Side-chain swaps in a minibinder against an MPN domain-containing protein from Xanthomonadaceae

Target sequence: MVARSHSLALANAPRVLSDDAIRVRDDRVITRALRVLERRASIPGQSLGDVSTCEAFFRLRLGGETREHFEVAFMDGQHRLIAVERLFSGSASGAEVHPRVVVQRALALNAVSVLMAHNHPSGYSEPSAADRAVTARLKSALQLVEVRLLDHFVVTATQAVSMAARGWI

Starting minibinder: SRKERILARLQRVLEIMENRRAKVQKKRREDPGNPKYDERFEMIEELIADIREFIEELKRELQ

Backbone model:
Amino acid sequence: MVARSHSLALANAPRVLSDDAIRVRDDRVITRALRVLERRASIPGQSLGDVSTCEAFFRLRLGGETREHFEVAFMDGQHRLIAVERLFSGSASGAEVHPRVVVQRALALNAVSVLMAHNHPSGYSEPSAADRAVTARLKSALQLVEVRLLDHFVVTATQAVSMAARGWI
Amino acid sequence: SRKERILARLQRVLEIMENRRAKVQKKRREDPGNPKYDERFEMIEELIADIREFIEELKRELQ
Repeated sequence: MVARSHSLALANAPRVLSDDAIRVRDDRVITRALRVLERRASIPGQSLGDVSTCEAFFRLRLGGETREHFEVAFMDGQHRLIAVERLFSGSASGAEVHPRVVVQRALALNAVSVLMAHNHPSGYSEPSAADRAVTARLKSALQLVEVRLLDHFVVTATQAVSMAARGWI
Repeated sequence: SRKERILARLQRVLEIMENRRAKVQKKRREDPGNPKYDERFEMIEELIADIREFIEELKRELQ
């Protein structure tokens, strides 16, 4: 009886991936991980969970980006993740962050709390004075409409720094 | 419905914001030239206008 593997010849073939194929494979893994975290975050009472899960989530989304992006995760009254939106992108200036736009989206989505994140493509993860100032302005604007700013993460490829853990929120 | 719940929340938020506007305006009169109250008042005015726009859009969609 010939019950041998159909893949024996394929198992002996060399497996060489180009740099582009490796990147595509890795991007697919990242996309799958984000989908898992987003589905878990849609369960009532479980949002994105603890700080380390939030850090992992935003590192997966932003850690590989070559431009600065500012993202907001919106949560409802049952602590479910409603949406994550990349609201501002561009050069390194914090001048492009507009608190009114974040408030408009929070109200349109009926969010009651938000998490925010932006990346530093330089790899320098320490929040700047400008980052702290824009966070304070965002907190104040969101408080006016009874939306809670839970945290702001500064993201690099290697880490995400929680501003709430620093006592700055 | 979901749109009706959002509308009810926006109407409540508008009422809160109108009260906040009155309180900030009182503080502006009591401490003239303080830029933090001027900036807060301007933000509140802009947000009130935005909230009213959202409310009118939702009312139109519910008709």

All structures and binding effects described here were computed, and none was measured.

1. The first mutant carried three swaps in the binder's first helix: I6M, L10M and I16V. I6 had rested against target N110 and L10 against target L107, while I16 had grazed target E146. On this prediction, the swaps would make binding much weaker. No reliable bound arrangement emerged, and the starting design remained the current lead. Flexible methionines may have fitted less snugly than the branched residues they replaced.

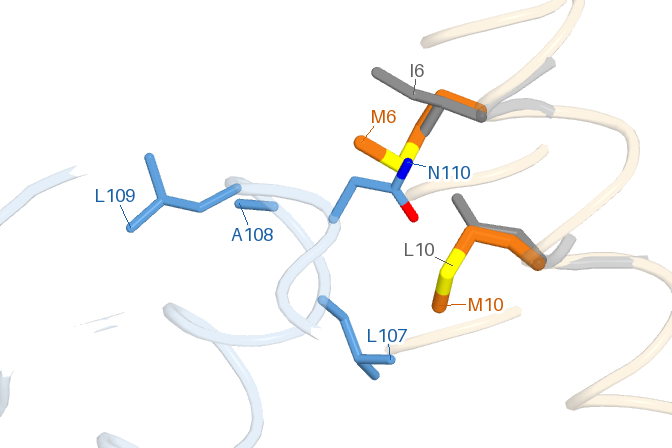
L10M and I6M overlaid on the lead's pose near target L107 and N110, with old side chains gray, new ones orange and target residues blue. In every panel, a dashed line is a polar contact in that particular model; some don't hold up in repeat predictions, and the text doesn't count them.

2. R9L replaced an arginine that hydrogen-bonded to target N110 and the backbone of target A111, and E46P replaced a glutamate lying against target R100. The model indicated that the pair weakened the interface. The mutant could not be placed with confidence and was dropped. Leucine's side chain cannot form hydrogen bonds, and proline probably disturbed the second helix.

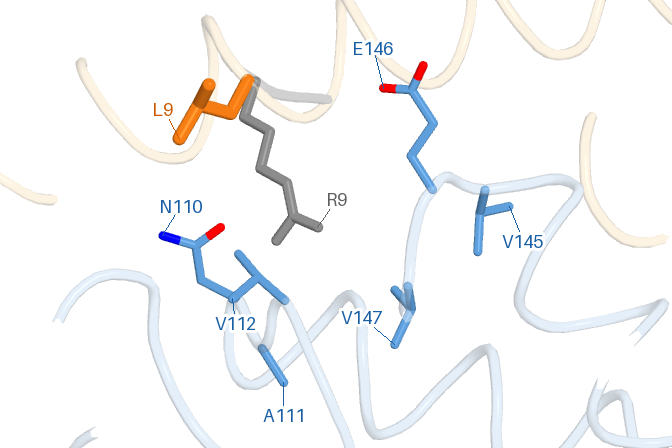
R9L overlaid on the lead's pose near target N110 and A111.

3. I16N changed the light contact with target E146, and E46L the contact with target R100. For these swaps, predicted binding improved greatly, and the mutant became the current lead. N16 hydrogen-bonded to E146 and L46 lay against R100, although binder L10 lost its packing with target L107. The new bond may have helped, as may leucine's fit along the hydrocarbon stem of arginine, but their shares could not be separated.

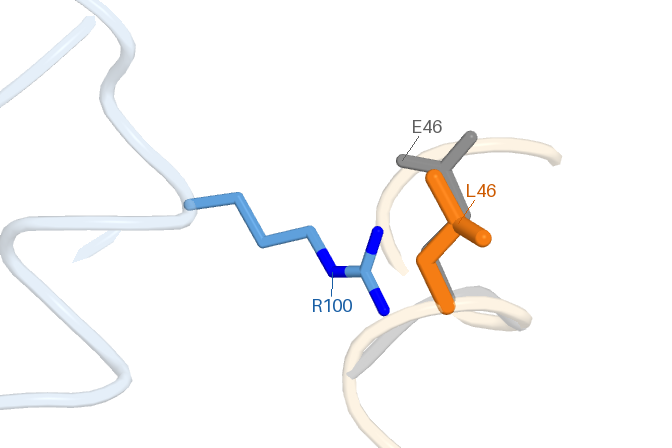
E46L beside target R100.

4. N16L replaced the new hydrogen-bonding partner of target E146, and Y37L altered a residue without lasting target contact. The predicted affinity exceeded that of the current lead, and both swaps were kept. L16 packed against E146, while L37 still made no stable contact. Binder L10 regained target L107, and binder M17 reached target V145. Broader nonpolar packing apparently made up for the lost hydrogen bond.

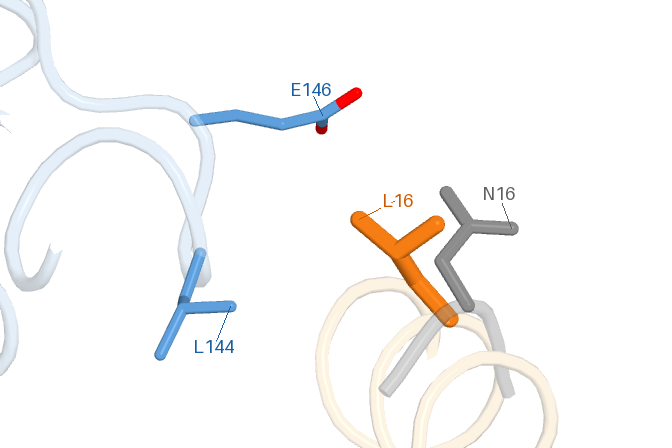
N16L beside target L144 and E146.

5. This mutant combined R20I, D50E and F54V. R20 had packed on target L144 and hydrogen-bonded to its backbone. D50 had formed a salt bridge with target R100 and a hydrogen bond with target Q104, and F54 had covered target Q104 and L107. By this calculation, binding would be far weaker. With no dependable pose, the mutant was discarded. Isoleucine could not supply arginine's bond, glutamate's extra length may have misplaced the charge, and valine offered less surface.

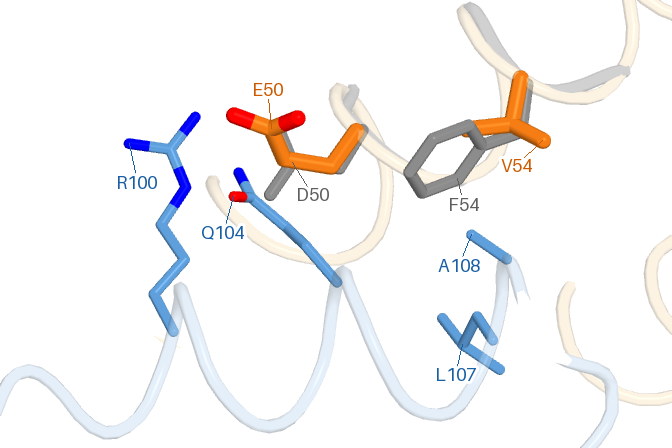
D50E and F54V overlaid on the lead's pose near target R100, Q104 and L107.

6. M17R replaced the methionine against target L144 and V145, and L47M the leucine against target V103. According to the model, they severely weakened the interface, so the lead stood. The binder adopted a different pose, in which neither new residue held a target contact. A charge facing two nonpolar side chains was a plausible cause, though L47M may have contributed.

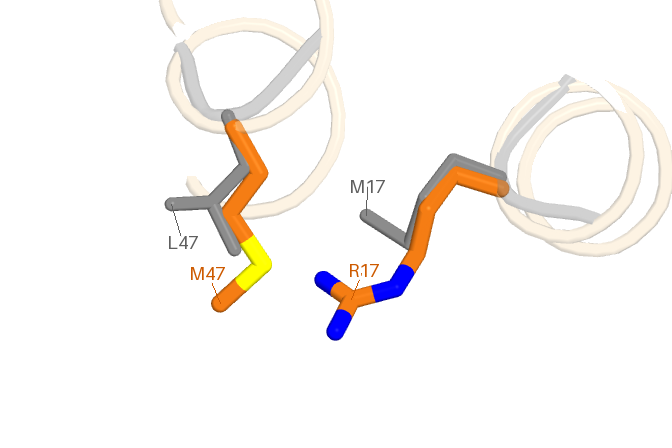
L47M and M17R with the old and new binders superimposed, and no target residue near enough to be drawn.

7. I6V, R9L, L47V and D50N came together. I6 and R9 had met target N110, with R9 also bonding to target A111. L47 had touched target V103, and D50 had engaged target R100 and Q104. Here predicted binding worsened sharply, no convincing complex formed, and the swaps were abandoned. Two shortened nonpolar side chains, the loss of R9's bonding groups and a neutralized salt-bridge partner could each have been costly.

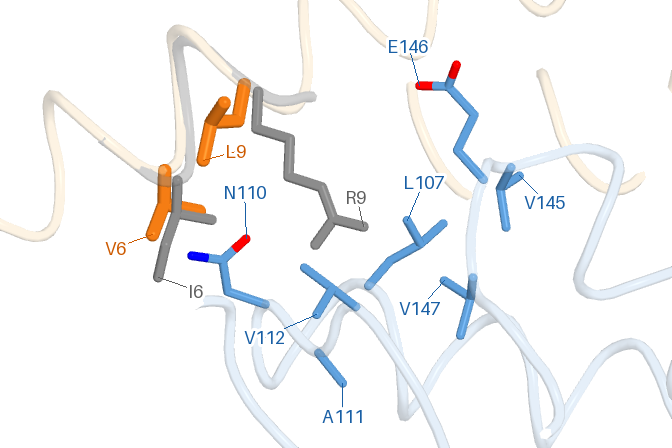
R9L and I6V overlaid on the lead's pose near target L107, N110 and A111.

8. R9N and R20Y replaced two arginines, the first bonded to target N110 and A111, the second to the backbone of target L144. The computed affinity trailed far behind that of the current lead, which was retained. The pose was too uncertain to assign contacts. Asparagine may have lacked reach, or tyrosine's rigid ring may have been unable to follow arginine's path.

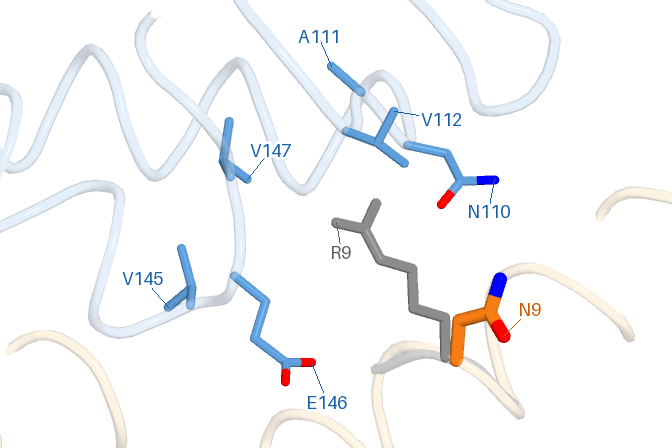
R9N overlaid on the lead's pose near target N110 and A111.

9. R9N was tried again, now with M17L and Q63A. R9 had bonded to target N110 and A111, M17 had packed on target L144 and V145, and the terminal Q63 had no stable contact. On this prediction, the trio would make binding stronger, and it became the current lead. N9 kept only the bond to N110, and L17 kept both nonpolar partners. Binder V13 gained target L107, while binder F54 left target Q104 and L107. Leucine may have seated the helix better. Since N9 was tolerated here, R20Y became the likelier liability in mutant 8.

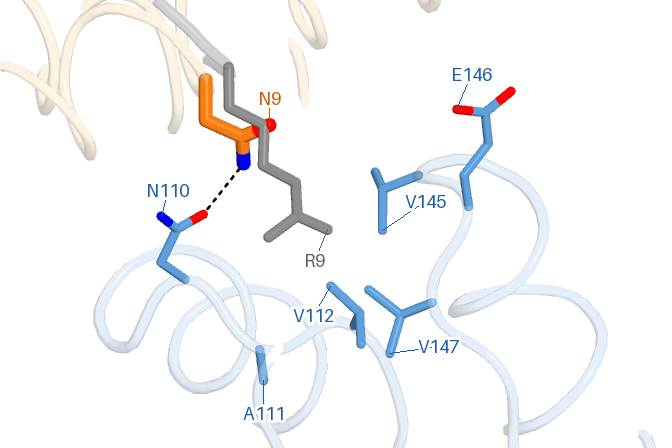
R9N beside target N110 and A111.

10. Of the residues changed by R5A, K23E, E56A and E57K, only R5 had reached the target, brushing N110. The model had these swaps strengthening the interface, and all four were carried forward. A5 still only brushed N110, and the others made no lasting contact. The contacts did not explain the gain, though helix stability or charge distribution might.

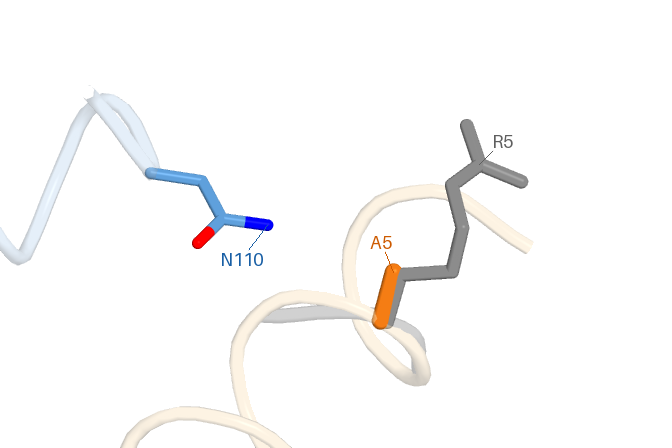
R5A beside target N110.

11. R2V changed a residue that scarcely met target L109, and L17Q the leucine packed on target L144 and V145. With this pair, predicted binding worsened greatly. No trustworthy pose was found, and the lead was unchanged. Like arginine earlier, glutamine put a polar group against a nonpolar patch, making it the more probable cause.

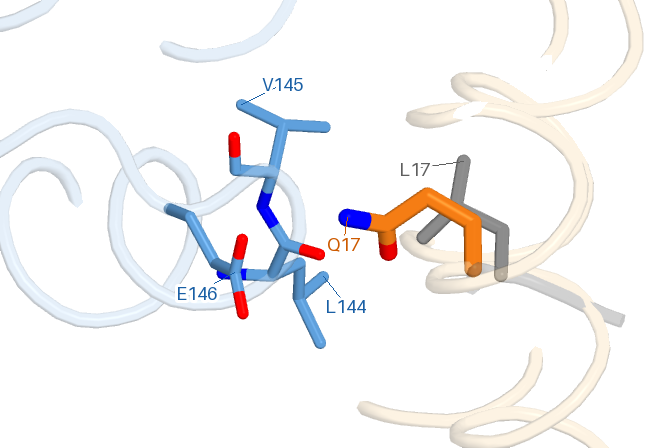
L17Q overlaid on the lead's pose near target L144 and V145.

12. R2K and L17F revisited the same marginal contact with target L109 and the same packing on target L144 and V145. The expected affinity fell far short of the current lead's. The mutant had no well-defined placement and was set aside. Because R2K was conservative, suspicion fell on phenylalanine, which was nonpolar but perhaps too bulky for the site.

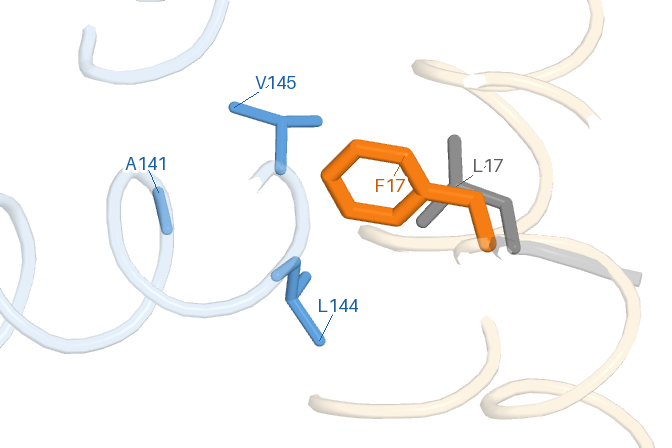
L17F overlaid on the lead's pose near target A141, L144 and V145.

13. V13I, R20K and F54V were combined. V13 had touched target L107 and V145, R20 had packed on and bonded to target L144, and F54 by now had no steady partner. By this calculation, binding would be weaker, so none was kept. I13 retained both contacts and V54 gained none, while K20 packed on L144 without the backbone hydrogen bond. That missing bond was the most visible explanation.

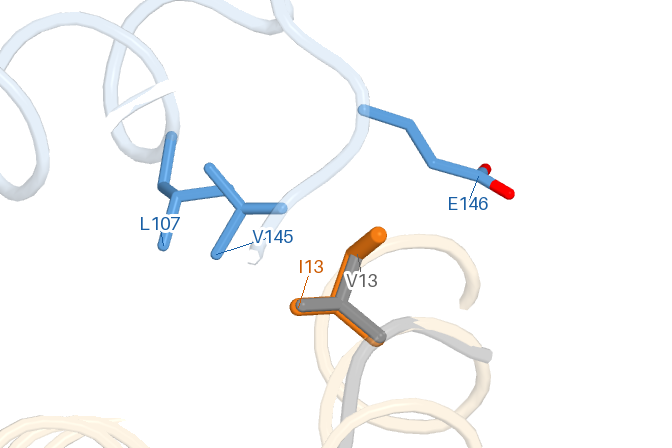
V13I beside target L107, V145 and E146.

14. This mutant carried R12K, L16M, L17Y and R40N. R12 had formed a salt bridge with target E146, on which L16 also packed. L17 had met target L144 and V145, and R40 had hydrogen-bonded to target S140 while lying against L144. The model indicated a much weakened interface, with no credible pose, and the lead stayed. A second aromatic failure at position 17 suggested a size limit, although shortening either arginine could also have mattered.

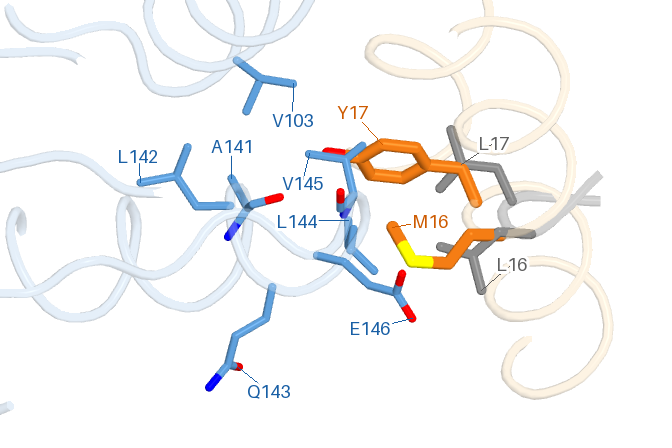
L17Y and L16M overlaid on the lead's pose near target L144, V145 and E146.

15. L16R replaced the leucine against target E146, and F54Q a residue without sustained target contact. For these swaps, predicted binding worsened, and they were rejected. R16 nevertheless packed on E146 and formed a salt bridge with it, while Q54 skimmed target Q104, L107 and A108. The contacts left the decline unexplained. Since binder R12 already paired with E146 in the lead, a second positive charge may have added little.

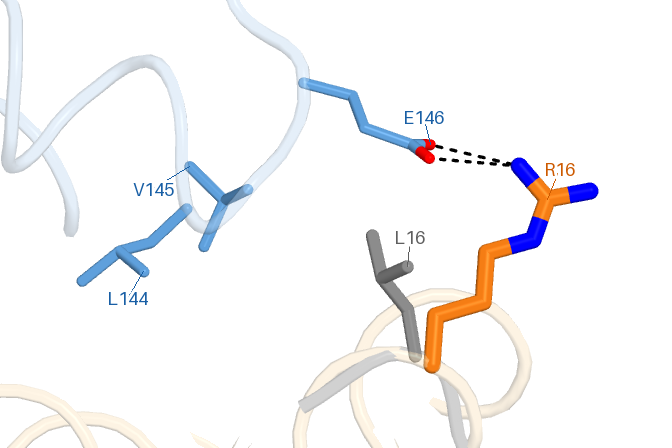
L16R beside target L144, V145 and E146.

16. I6V, R12K and R20K were all conservative swaps. I6 had lightly touched target L107, A108 and N110, R12 had paired with target E146, and R20 had bonded to the backbone of target L144. The predicted affinity trailed that of the current lead, which stood. V6 kept its light contacts, but K12 lost the salt bridge and K20 again lost the hydrogen bond. Binder D50 also stopped packing on target Q104. Lysine preserved the charge but apparently lacked arginine's reach and bonding geometry.

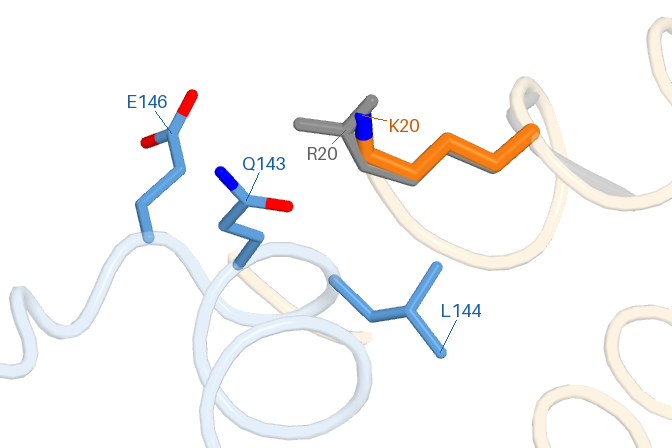
R20K beside target Q143, L144 and E146.

The best design overall was mutant 10, with a confidently modelled interface and predicted binding far better than the start. It differed from the starting sequence by R5A, R9N, I16L, M17L, K23E, Y37L, E46L, E56A, E57K and Q63A.

Final sequence: SRKEAILANLQRVLELLENRRAEVQKKRREDPGNPKLDERFEMIELLIADIREFIAKLKRELA

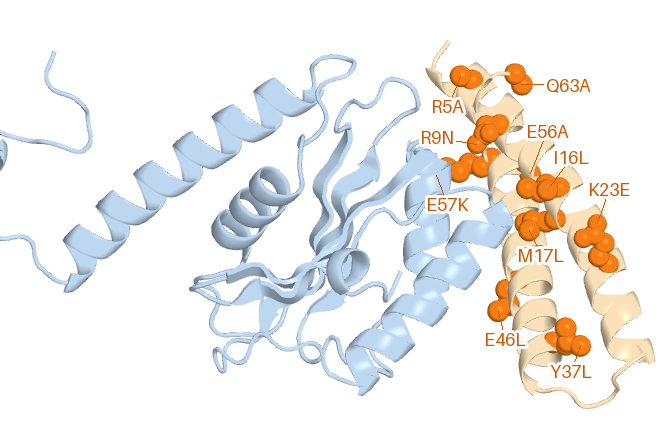
The whole final complex, with the target pale blue, the binder pale orange and side chains that differ from the start as orange spheres.

The predictions favored an aliphatic binder face over the target's nonpolar patch. Binder L10, V13 and I51 covered target L107, V13 and L17 met target V145, L17, M43 and I44 met target L144, and L47 rested on target V103. Leucines at binder positions 16 and 46 suited the flanks of target E146 and R100.

Around this core, the predictions favored specific polar partners: binder N9 for target N110, R12 for E146, R20 for the L144 backbone, R40 for S140, and D50 for R100 and Q104. They disfavored charged, polar or aromatic residues at binder position 17, replacement of R20 or D50, lysine at 12, leucine at 9 and proline within a helix. Because every mutant combined swaps, these preferences remained inferences, best supported at positions 17 and 20.